Interviewer: The target is bacterial anaerobic class I fumarate hydratase: MDKHIQAPITKEVSESLRAGDYIYITGTIYTARDAAHKRMDETLARGETLPINIEGQAIYYMGPSPAREGRPIGSAGPTTSSRMDKYAPKLLDMGLAAMIGKGKRSKEVMDAIIRNKSVYLAAVGGAGALLSKCIKSSEVVAYEDLGTEAIRKLEVVDFPVIVVADCVGNNLYETAIKEYQKI

The starting minibinder is: NEEAYREFERVIRRFPHRFNDDHAVLIQVVARSRKDGKIWKRRLRRLMEVFREEKDEEVLRALEEVERRIR

Structure prediction before any mutation:
């Protein structure tokens, strides 16, 4: 069944999601990828606070997004999530509710999802143009000097994602791969 | 949804090595939606858009055949 959820995402909501759920997010999500995650990690290593409050938030690992006429963001497809695996457990332990990306995650990330009752979501519809239509506004809110990798605050409406890993340990990448690899 | 699984399995066998892990996740979720005709049609068309964006016309045509066979 299709589910419509509001962001920021409460712990109750993230804990209720199950792998295989197809969901539509409306509200605020943040973007950050390689350079932004590295800088967040360096900030935390110095004992300093992050430039955004990540409690209950979703971070979208958005790939390159050239501007398009009439849209805040051009193509809005995900980048490969595993590049953020070394950073993600700390952010989850600090209250991050969801990660949005594509591809498999490490065991360490999966363990952090379980202990924090959080969720990993995939924007694997593949059509970056479809995703960009769901993004109604985009604002740089941190790390402006990183340019295209600055942290952005997005307002989205009915942003489509699939729950691929849930807090009870289900992981669609494990089940789907095995099924199709045997064929 | 067993019928949908069989059709997707047939497409995958026709085009070995054309499906990655993200495709497999999406296909599994699409097949599970077969019981609701409006949801099925919407999700199948999103799957087709993935292959259209990747410019894989052979797989796209095969998925269009699946749409025709299953209503």
């Amino acid at each position: 069944m299709d589910k419509h959820i509001q962001a920021p995402i409460t712990k109750e909501v993230s804990e209720s999601l199950r792998a295989g759920d197809y969901i539509y997010i409306t509200g605020t999500i943040y973007t950050a990828r390689d350079a932004a995650h590295k800088r967040m990690d360096e900030t935390l290593a110095r004992g300093e606070t992050l430039p955004i409050n990540i409690e209950g938030q979703a971070i979208y690992y958005m790939g390159p997004s050239p501007a398009r006429e009439g849209r805040p963001i051009g193509s809005a497809g995900p980048t490969t999530s595993s590049r953020m695996d070394k950073y993600a457990p700390k952010l989850l332990d600090m209250g991050l509710a969801a990660m949005i990306g594509k591809g498999k995650r490490s065991k360490e990330v999966m363990d952090a999802i379980i202990r924090n009752k959080s969720v990993y979501l995939a924007a694997v519809g593949g059509a970056g143009a479809l995703l960009s239509k769901c993004i109604k506004s985009s604002e740089v809110v941190a790390y402006e000097d990183l340019g295209t990798e600055a942290i952005r605050k997005l307002e989205v409406v009915d942003f489509p994602v699939i729950v691929v890993a849930d807090c009870v340990g289900n992981n669609l990448y494990e089940t789907a791969i095995k099924e199709y690899q045997k064929i | 949804n067993e019928e949908a699984y069989r059709e997707f399995e047939r497409v995958i066998r026709r085009f070995p090595h054309r499906f990655n892990d993200d495709h497999a996740v999406l296909i599994q979720v699409v097949a599970r939606s077969r019981k609701d005709g409006k949801i099925w049609k919407r999700r199948l068309r999103r799957l087709m858009e993935v292959f259209r964006e990747e410019k894989d016309e052979e797989v796209l045509r095969a998925l269009e055949e699946v749409e025709r066979r299953i209503r």

Designer: Every structure and binding outcome here is predicted, not measured.

Interviewer: The binder's Asp22 touches target Val124 and hydrogen-bonds to Tyr173 and the Gly103 backbone, while its Ile39 grazes target Asp2. Could Asp22Glu/Ile39Asp give a tighter hold?

Designer: No, the predicted hold is looser, so the starting design remains the incumbent. Glu22 keeps both hydrogen bonds but shifts from target Val124 toward Lys102, and Asp39 makes no lasting contact. Glutamate may be too long here, though either mutation could be responsible.

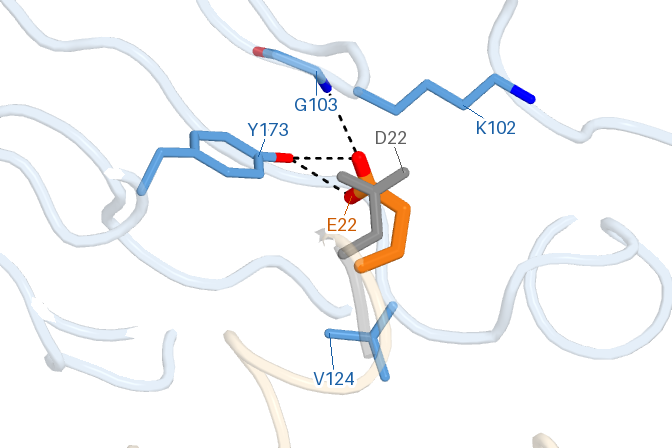
Asp22Glu, with the old side chain gray, the new one orange, and target Lys102, Gly103, Val124 and Tyr173 blue. These views use one predicted model apiece and draw its polar contacts as dashes; the description keeps to bonds found in a majority of the models.

Interviewer: Binder His23 has no stable contact, and Gln28 rests on target Ala176 and hydrogen-bonds to Glu179. Would you keep His23Asn/Gln28Met or drop it?

Designer: Drop it; predicted binding suffers. Asn23 stays unengaged, and Met28 reaches glutamine's partners without the hydrogen bond. Binder Asp22 also loses its bond to target Tyr173, so lost polar contacts may be the cost.

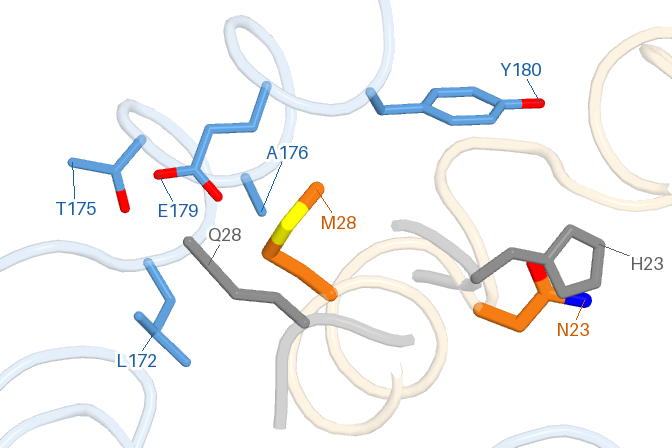
His23Asn/Gln28Met, with target Ala176 and Glu179.

Interviewer: Binder Tyr5 brushes target Glu179 and Tyr180, and binder Arg32 brushes Gly20 and Leu172. Is binding lost with Tyr5His/Arg32Glu?

Designer: No, it's preserved in the prediction. Neither replacement engages the target, suggesting those light contacts matter little. Without a gain, the incumbent stays.

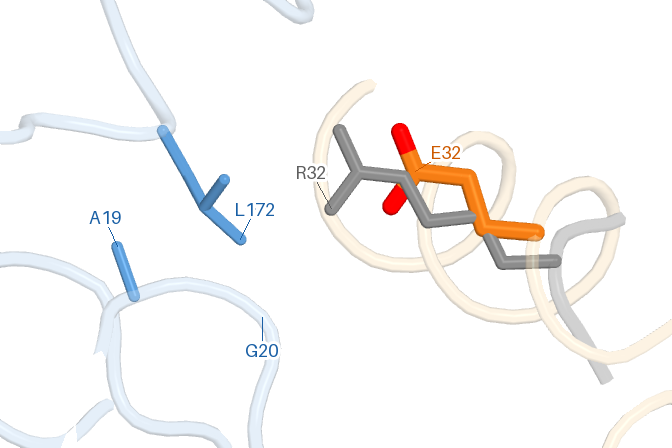
Arg32Glu, with target Ala19, Gly20 and Leu172.

Interviewer: Binder Arg46 lies against target Leu130. Is binding better after Arg46Ala, or not?

Designer: Not better; it's predicted to be about unchanged, so arginine stays. Alanine only skims target Tyr22 and Gly125, so the Leu130 contact seems dispensable here.

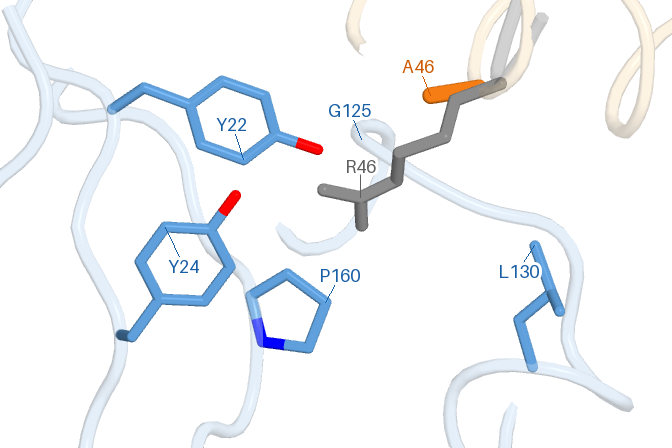
Arg46Ala, with target Tyr22, Gly125 and Leu130.

Interviewer: Judge Phe8Ile/Arg46Lys, which replaces that arginine and a phenylalanine grazing target Tyr180. Does binding drop?

Designer: Yes, computed binding drops. Ile8 has no lasting contact, and Lys46 skims the same residues alanine does. Since alanine is tolerated, I suspect Phe8Ile, perhaps through the binder's own packing.

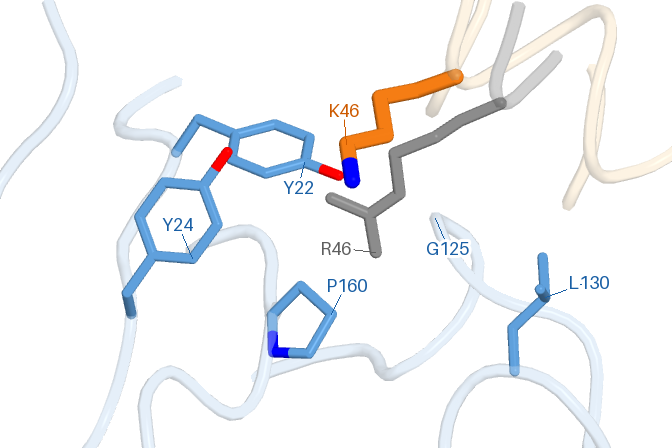
Arg46Lys, with target Tyr22, Gly125 and Leu130.

Interviewer: Binder Ile39 still grazes target Asp2, and Arg46 meets target Leu130. How does predicted affinity change with Ile39Tyr/Arg46Gly?

Designer: It holds steady, and the incumbent stands. Tyr39 settles against target Asp2, while Gly46 hardly reaches Gly125 and Gly126. Arginine again looks dispensable, although tyrosine could be compensating.

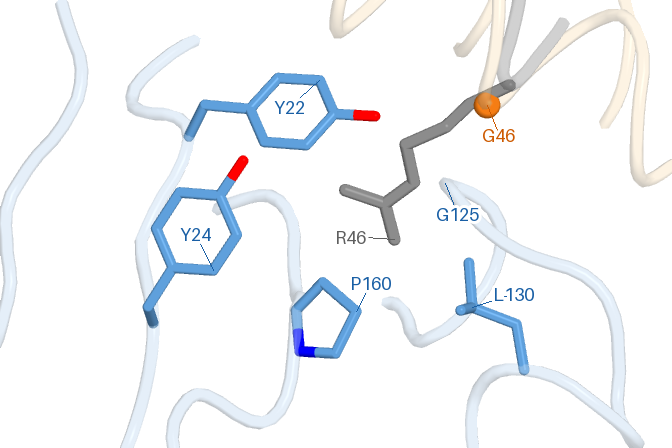
Arg46Gly, with target Tyr22, Gly125 and Leu130.

Interviewer: Binder Pro16 has no steady partner, and Gln28 meets target Ala176 and Glu179. Could Pro16Leu/Gln28Phe tighten the hold?

Designer: Yes, the modelled hold is tighter, and this becomes the incumbent. Leu16 leans on target Tyr180, and Phe28 spans Leu172, Ala176 and Glu179. Burying more of that target helix probably helps, and removing proline may steady the binder's first helix, but neither mutation gets sole credit.

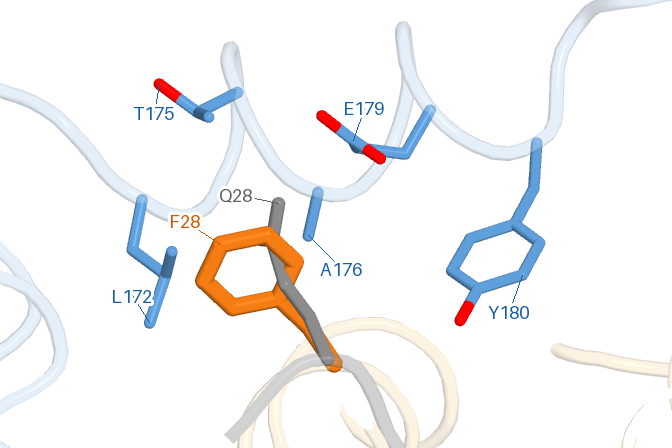
Gln28Phe, with target Leu172, Ala176 and Glu179.

Interviewer: Asp21Gly/Phe28Gly removes that ring, plus an aspartate that salt-bridges to target Lys104 and touches Tyr173. Keep it or drop it?

Designer: Drop it; binding is expected to suffer. The glycines merely brush target Tyr173 and Ala176. Lost charge pairing, lost packing and a floppier helix could all contribute.

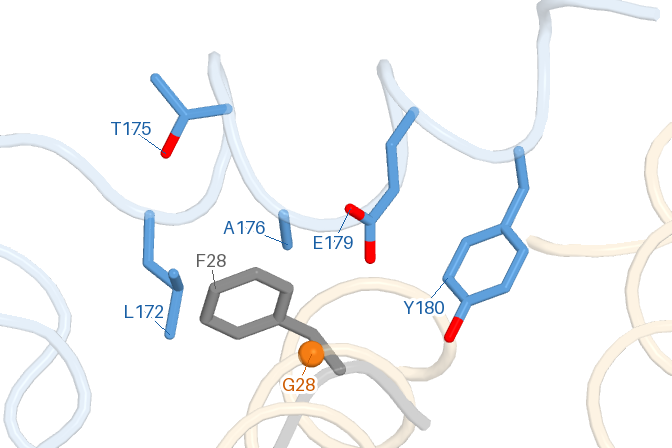
Phe28Gly, with target Leu172, Ala176 and Glu179.

Interviewer: Binder Ala24 just reaches target Ala176. Is binding lost with Ala24Leu?

Designer: No, predicted binding is preserved, though without a gain alanine stays. Leucine picks up target Ile177 and Tyr180, but binder Val25 leaves Ile162 and Val164, so the changes may cancel.

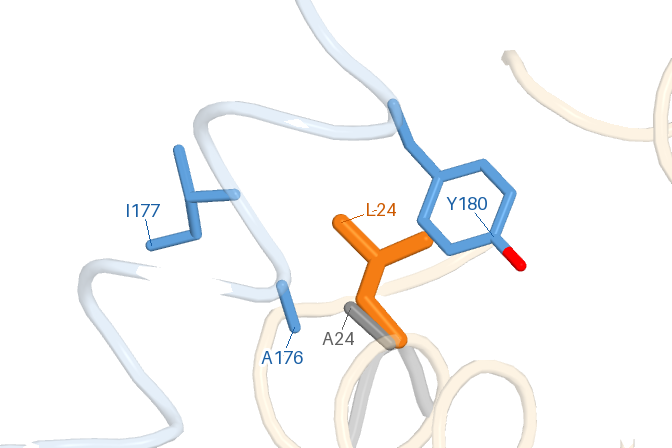
Ala24Leu, with target Ala176, Ile177 and Tyr180.

Interviewer: Binder Asp22 hydrogen-bonds to target Gly103 and Tyr173, while binder Arg43 salt-bridges to Asp2 and touches Tyr22. Is binding better after Asp22Phe/Arg43Val?

Designer: No, it's predicted to be far worse. Phe22 lies against target Lys102 and Val43 retains target Tyr22, but those hydrogen bonds and the salt bridge vanish. Nonpolar packing apparently cannot replace them.

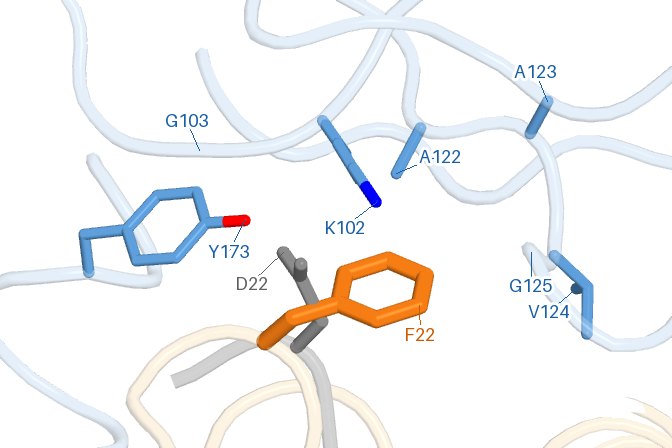
Asp22Phe, with target Lys102, Gly103, Val124 and Tyr173.

Interviewer: Binder Ile12 rests on target Tyr180, and Phe28 covers target Leu172, Ala176 and Glu179. Judge Ile12Arg/Phe28Leu: does binding drop?

Designer: Yes, it drops in the prediction. Arg12 only grazes target Tyr180 and Ile183, and Leu28 trades Leu172 for Thr175. Thinner hydrophobic coverage of that helix is a plausible cause.

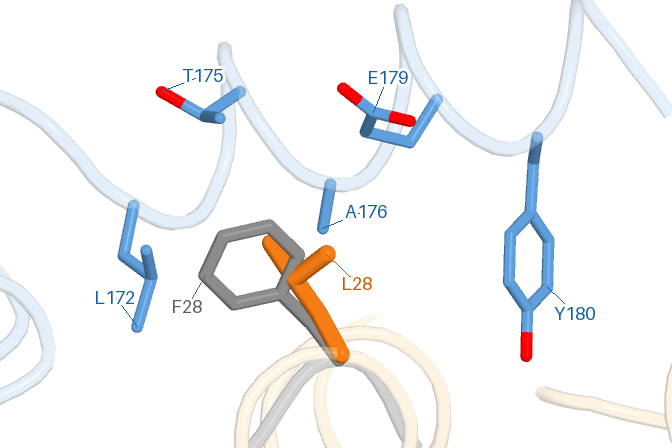
Phe28Leu, with target Leu172, Thr175, Ala176 and Glu179.

Interviewer: Binder Val29 touches target Ile162, and Arg43 holds target Asp2 and Tyr22. Describe the change in predicted affinity from Val29His/Arg43Asn.

Designer: Predicted affinity falls sharply. His29 meets target Tyr22 and Ile162, but Asn43 disengages, and binder Val25 loses Ile162 and Val164. The missing salt bridge, crowding by histidine, or both may explain it.

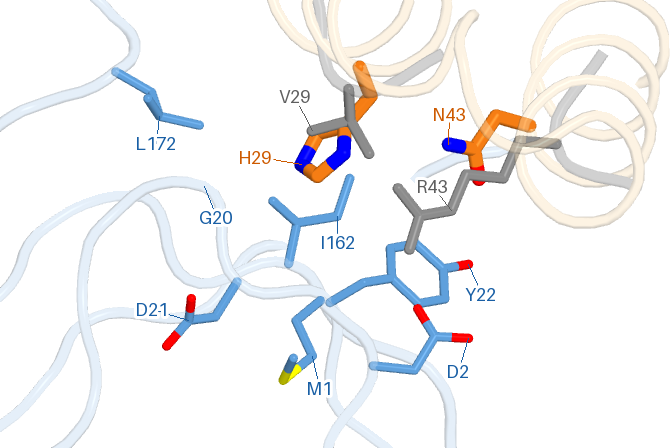
Val29His/Arg43Asn, with target Asp2, Tyr22 and Ile162.

Interviewer: Neither Asn20, in a binder loop, nor Val59, in its fourth helix, steadily contacts the target. Could Asn20Thr/Val59Ile give a tighter hold?

Designer: Yes, a tighter hold is predicted, and both mutations join the incumbent. Neither new residue engages the target, so the contacts don't explain the gain.

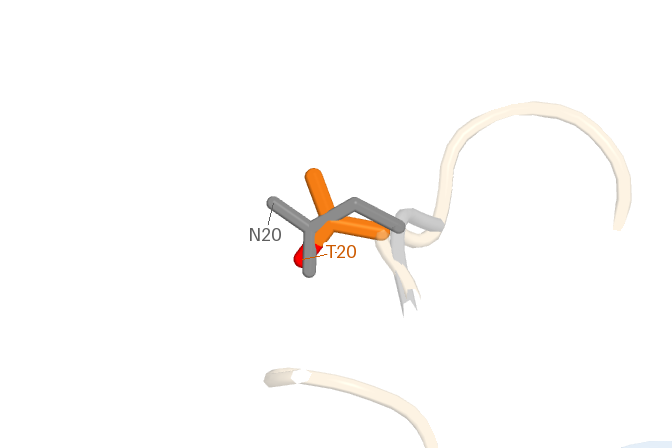
Asn20Thr, with no target residue close enough to draw.

Interviewer: Leu26, on the binder's second helix, sits against target Gly125. Would you keep Leu26Phe or drop it?

Designer: Keep it; computed binding improves, making this the incumbent. Phe26 retains Gly125 and adds target Tyr22, Val124 and Ile162. This mutation earns the credit alone, probably because its ring fills a hydrophobic patch that leucine leaves partly open.

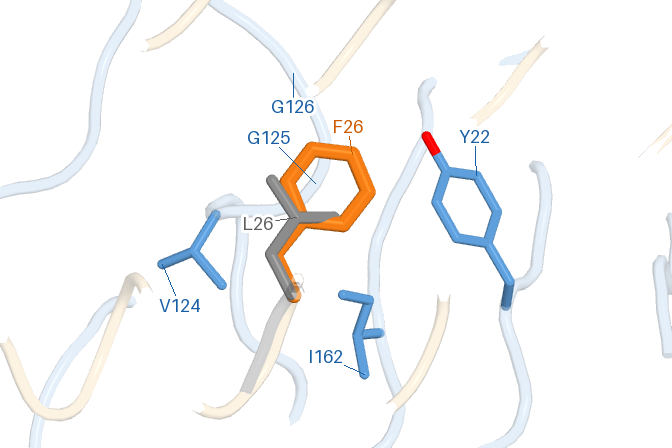
Leu26Phe, with target Tyr22, Val124, Gly125 and Ile162.

Interviewer: Phe26Met/Arg46Ala replaces that ring and an arginine that now hydrogen-bonds to target Tyr22 and Tyr24 besides touching Leu130. Is binding lost?

Designer: Yes, modelled binding declines steeply. Met26 keeps only target Val124 and Gly125, and Ala46 skims Tyr22 and Gly125. Alanine's earlier tolerance points toward the lost ring, but arginine may matter more now that it makes hydrogen bonds.

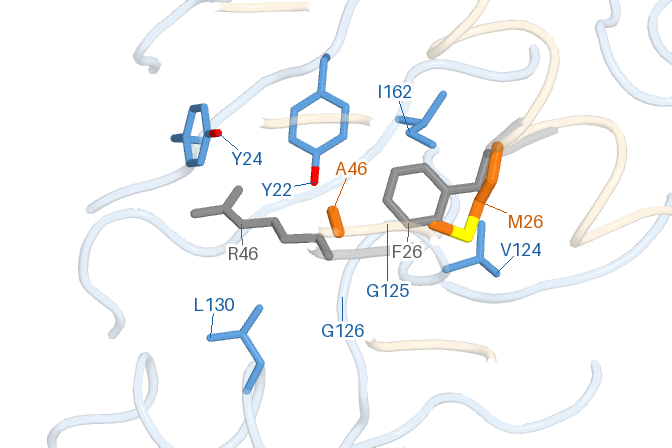
Phe26Met/Arg46Ala, with target Tyr22, Tyr24, Val124, Leu130 and Ile162.

Interviewer: Binder Ala31 brushes target Tyr180, while Glu53 touches target Ala127 and hydrogen-bonds to the Gly128 and Ala129 backbone. Is binding better after Ala31Val/Glu53Arg, or not?

Designer: It's much worse in the prediction. Val31 has no stable contact, and Arg53 only grazes Ala127. Those backbone groups begin a target helix, where exposed amides generally welcome a carboxylate, so the charge reversal is the likelier cause.

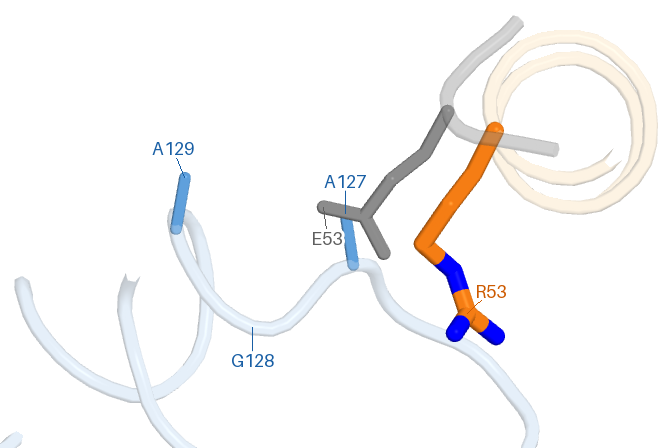
Glu53Arg, with target Ala127, Gly128 and Ala129.

Interviewer: Binder Asp22 touches target Lys102 and Val124 and bonds to Gly103 and Tyr173; binder Ile27 rests on Tyr180. Judge Asp22Thr/Ile27Leu: does binding drop?

Designer: Yes, predicted binding drops a long way. Leu27 retains Tyr180, but Thr22 keeps only the Tyr173 bond, and binder Val25 loses much of its packing. Threonine probably lacks the reach and charge this site suits, though the variant doesn't isolate it.

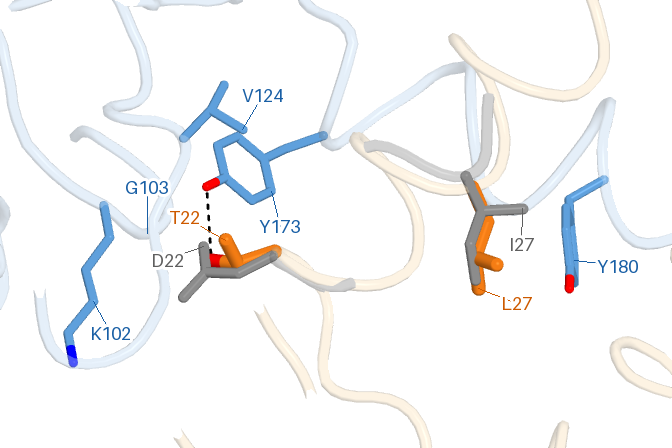
Asp22Thr/Ile27Leu, with target Lys102, Gly103, Tyr173 and Tyr180.

Interviewer: Which design comes out best?

Designer: The one carrying Pro16Leu/Asn20Thr/Leu26Phe/Gln28Phe/Val59Ile, with a confidently modelled interface and far better predicted binding than the start: NEEAYREFERVIRRFLHRFTDDHAVFIFVVARSRKDGKIWKRRLRRLMEVFREEKDEEILRALEEVERRIR

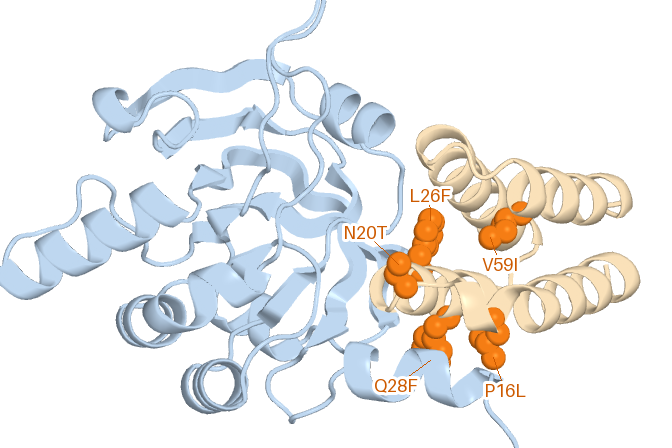
The whole final complex, with the target pale blue, the binder pale orange, and side chains that differ from the start as orange spheres.

Interviewer: What does this target want from a binder?

Designer: The predictions favor a hydrophobic face on the binder's second helix. Phe26 covers target Tyr22, Val124 and Ile162, and Phe28 lies along target Leu172, Ala176 and Glu179, with compact binder Val25 and Val29 alongside. Binder Ile12, Leu16 and Ile27 gather around target Tyr180. Thr20 and Ile59 are favored as a pair, for reasons unclear.

Around that face, they favor charged anchors: Asp21 for target Lys104, Asp22 for target Gly103 and Tyr173, Arg43 for target Asp2, and Glu53 for the target backbone at Gly128 and Ala129. That evidence comes from paired mutations, so each anchor's share is uncertain.

Extra bulk at binder position 24 brings no predicted gain. The predictions argue against shrinking either interface phenylalanine, putting polar residues at positions 12 or 29, neutralizing or reversing the anchors, or replacing Asp22, even with glutamate.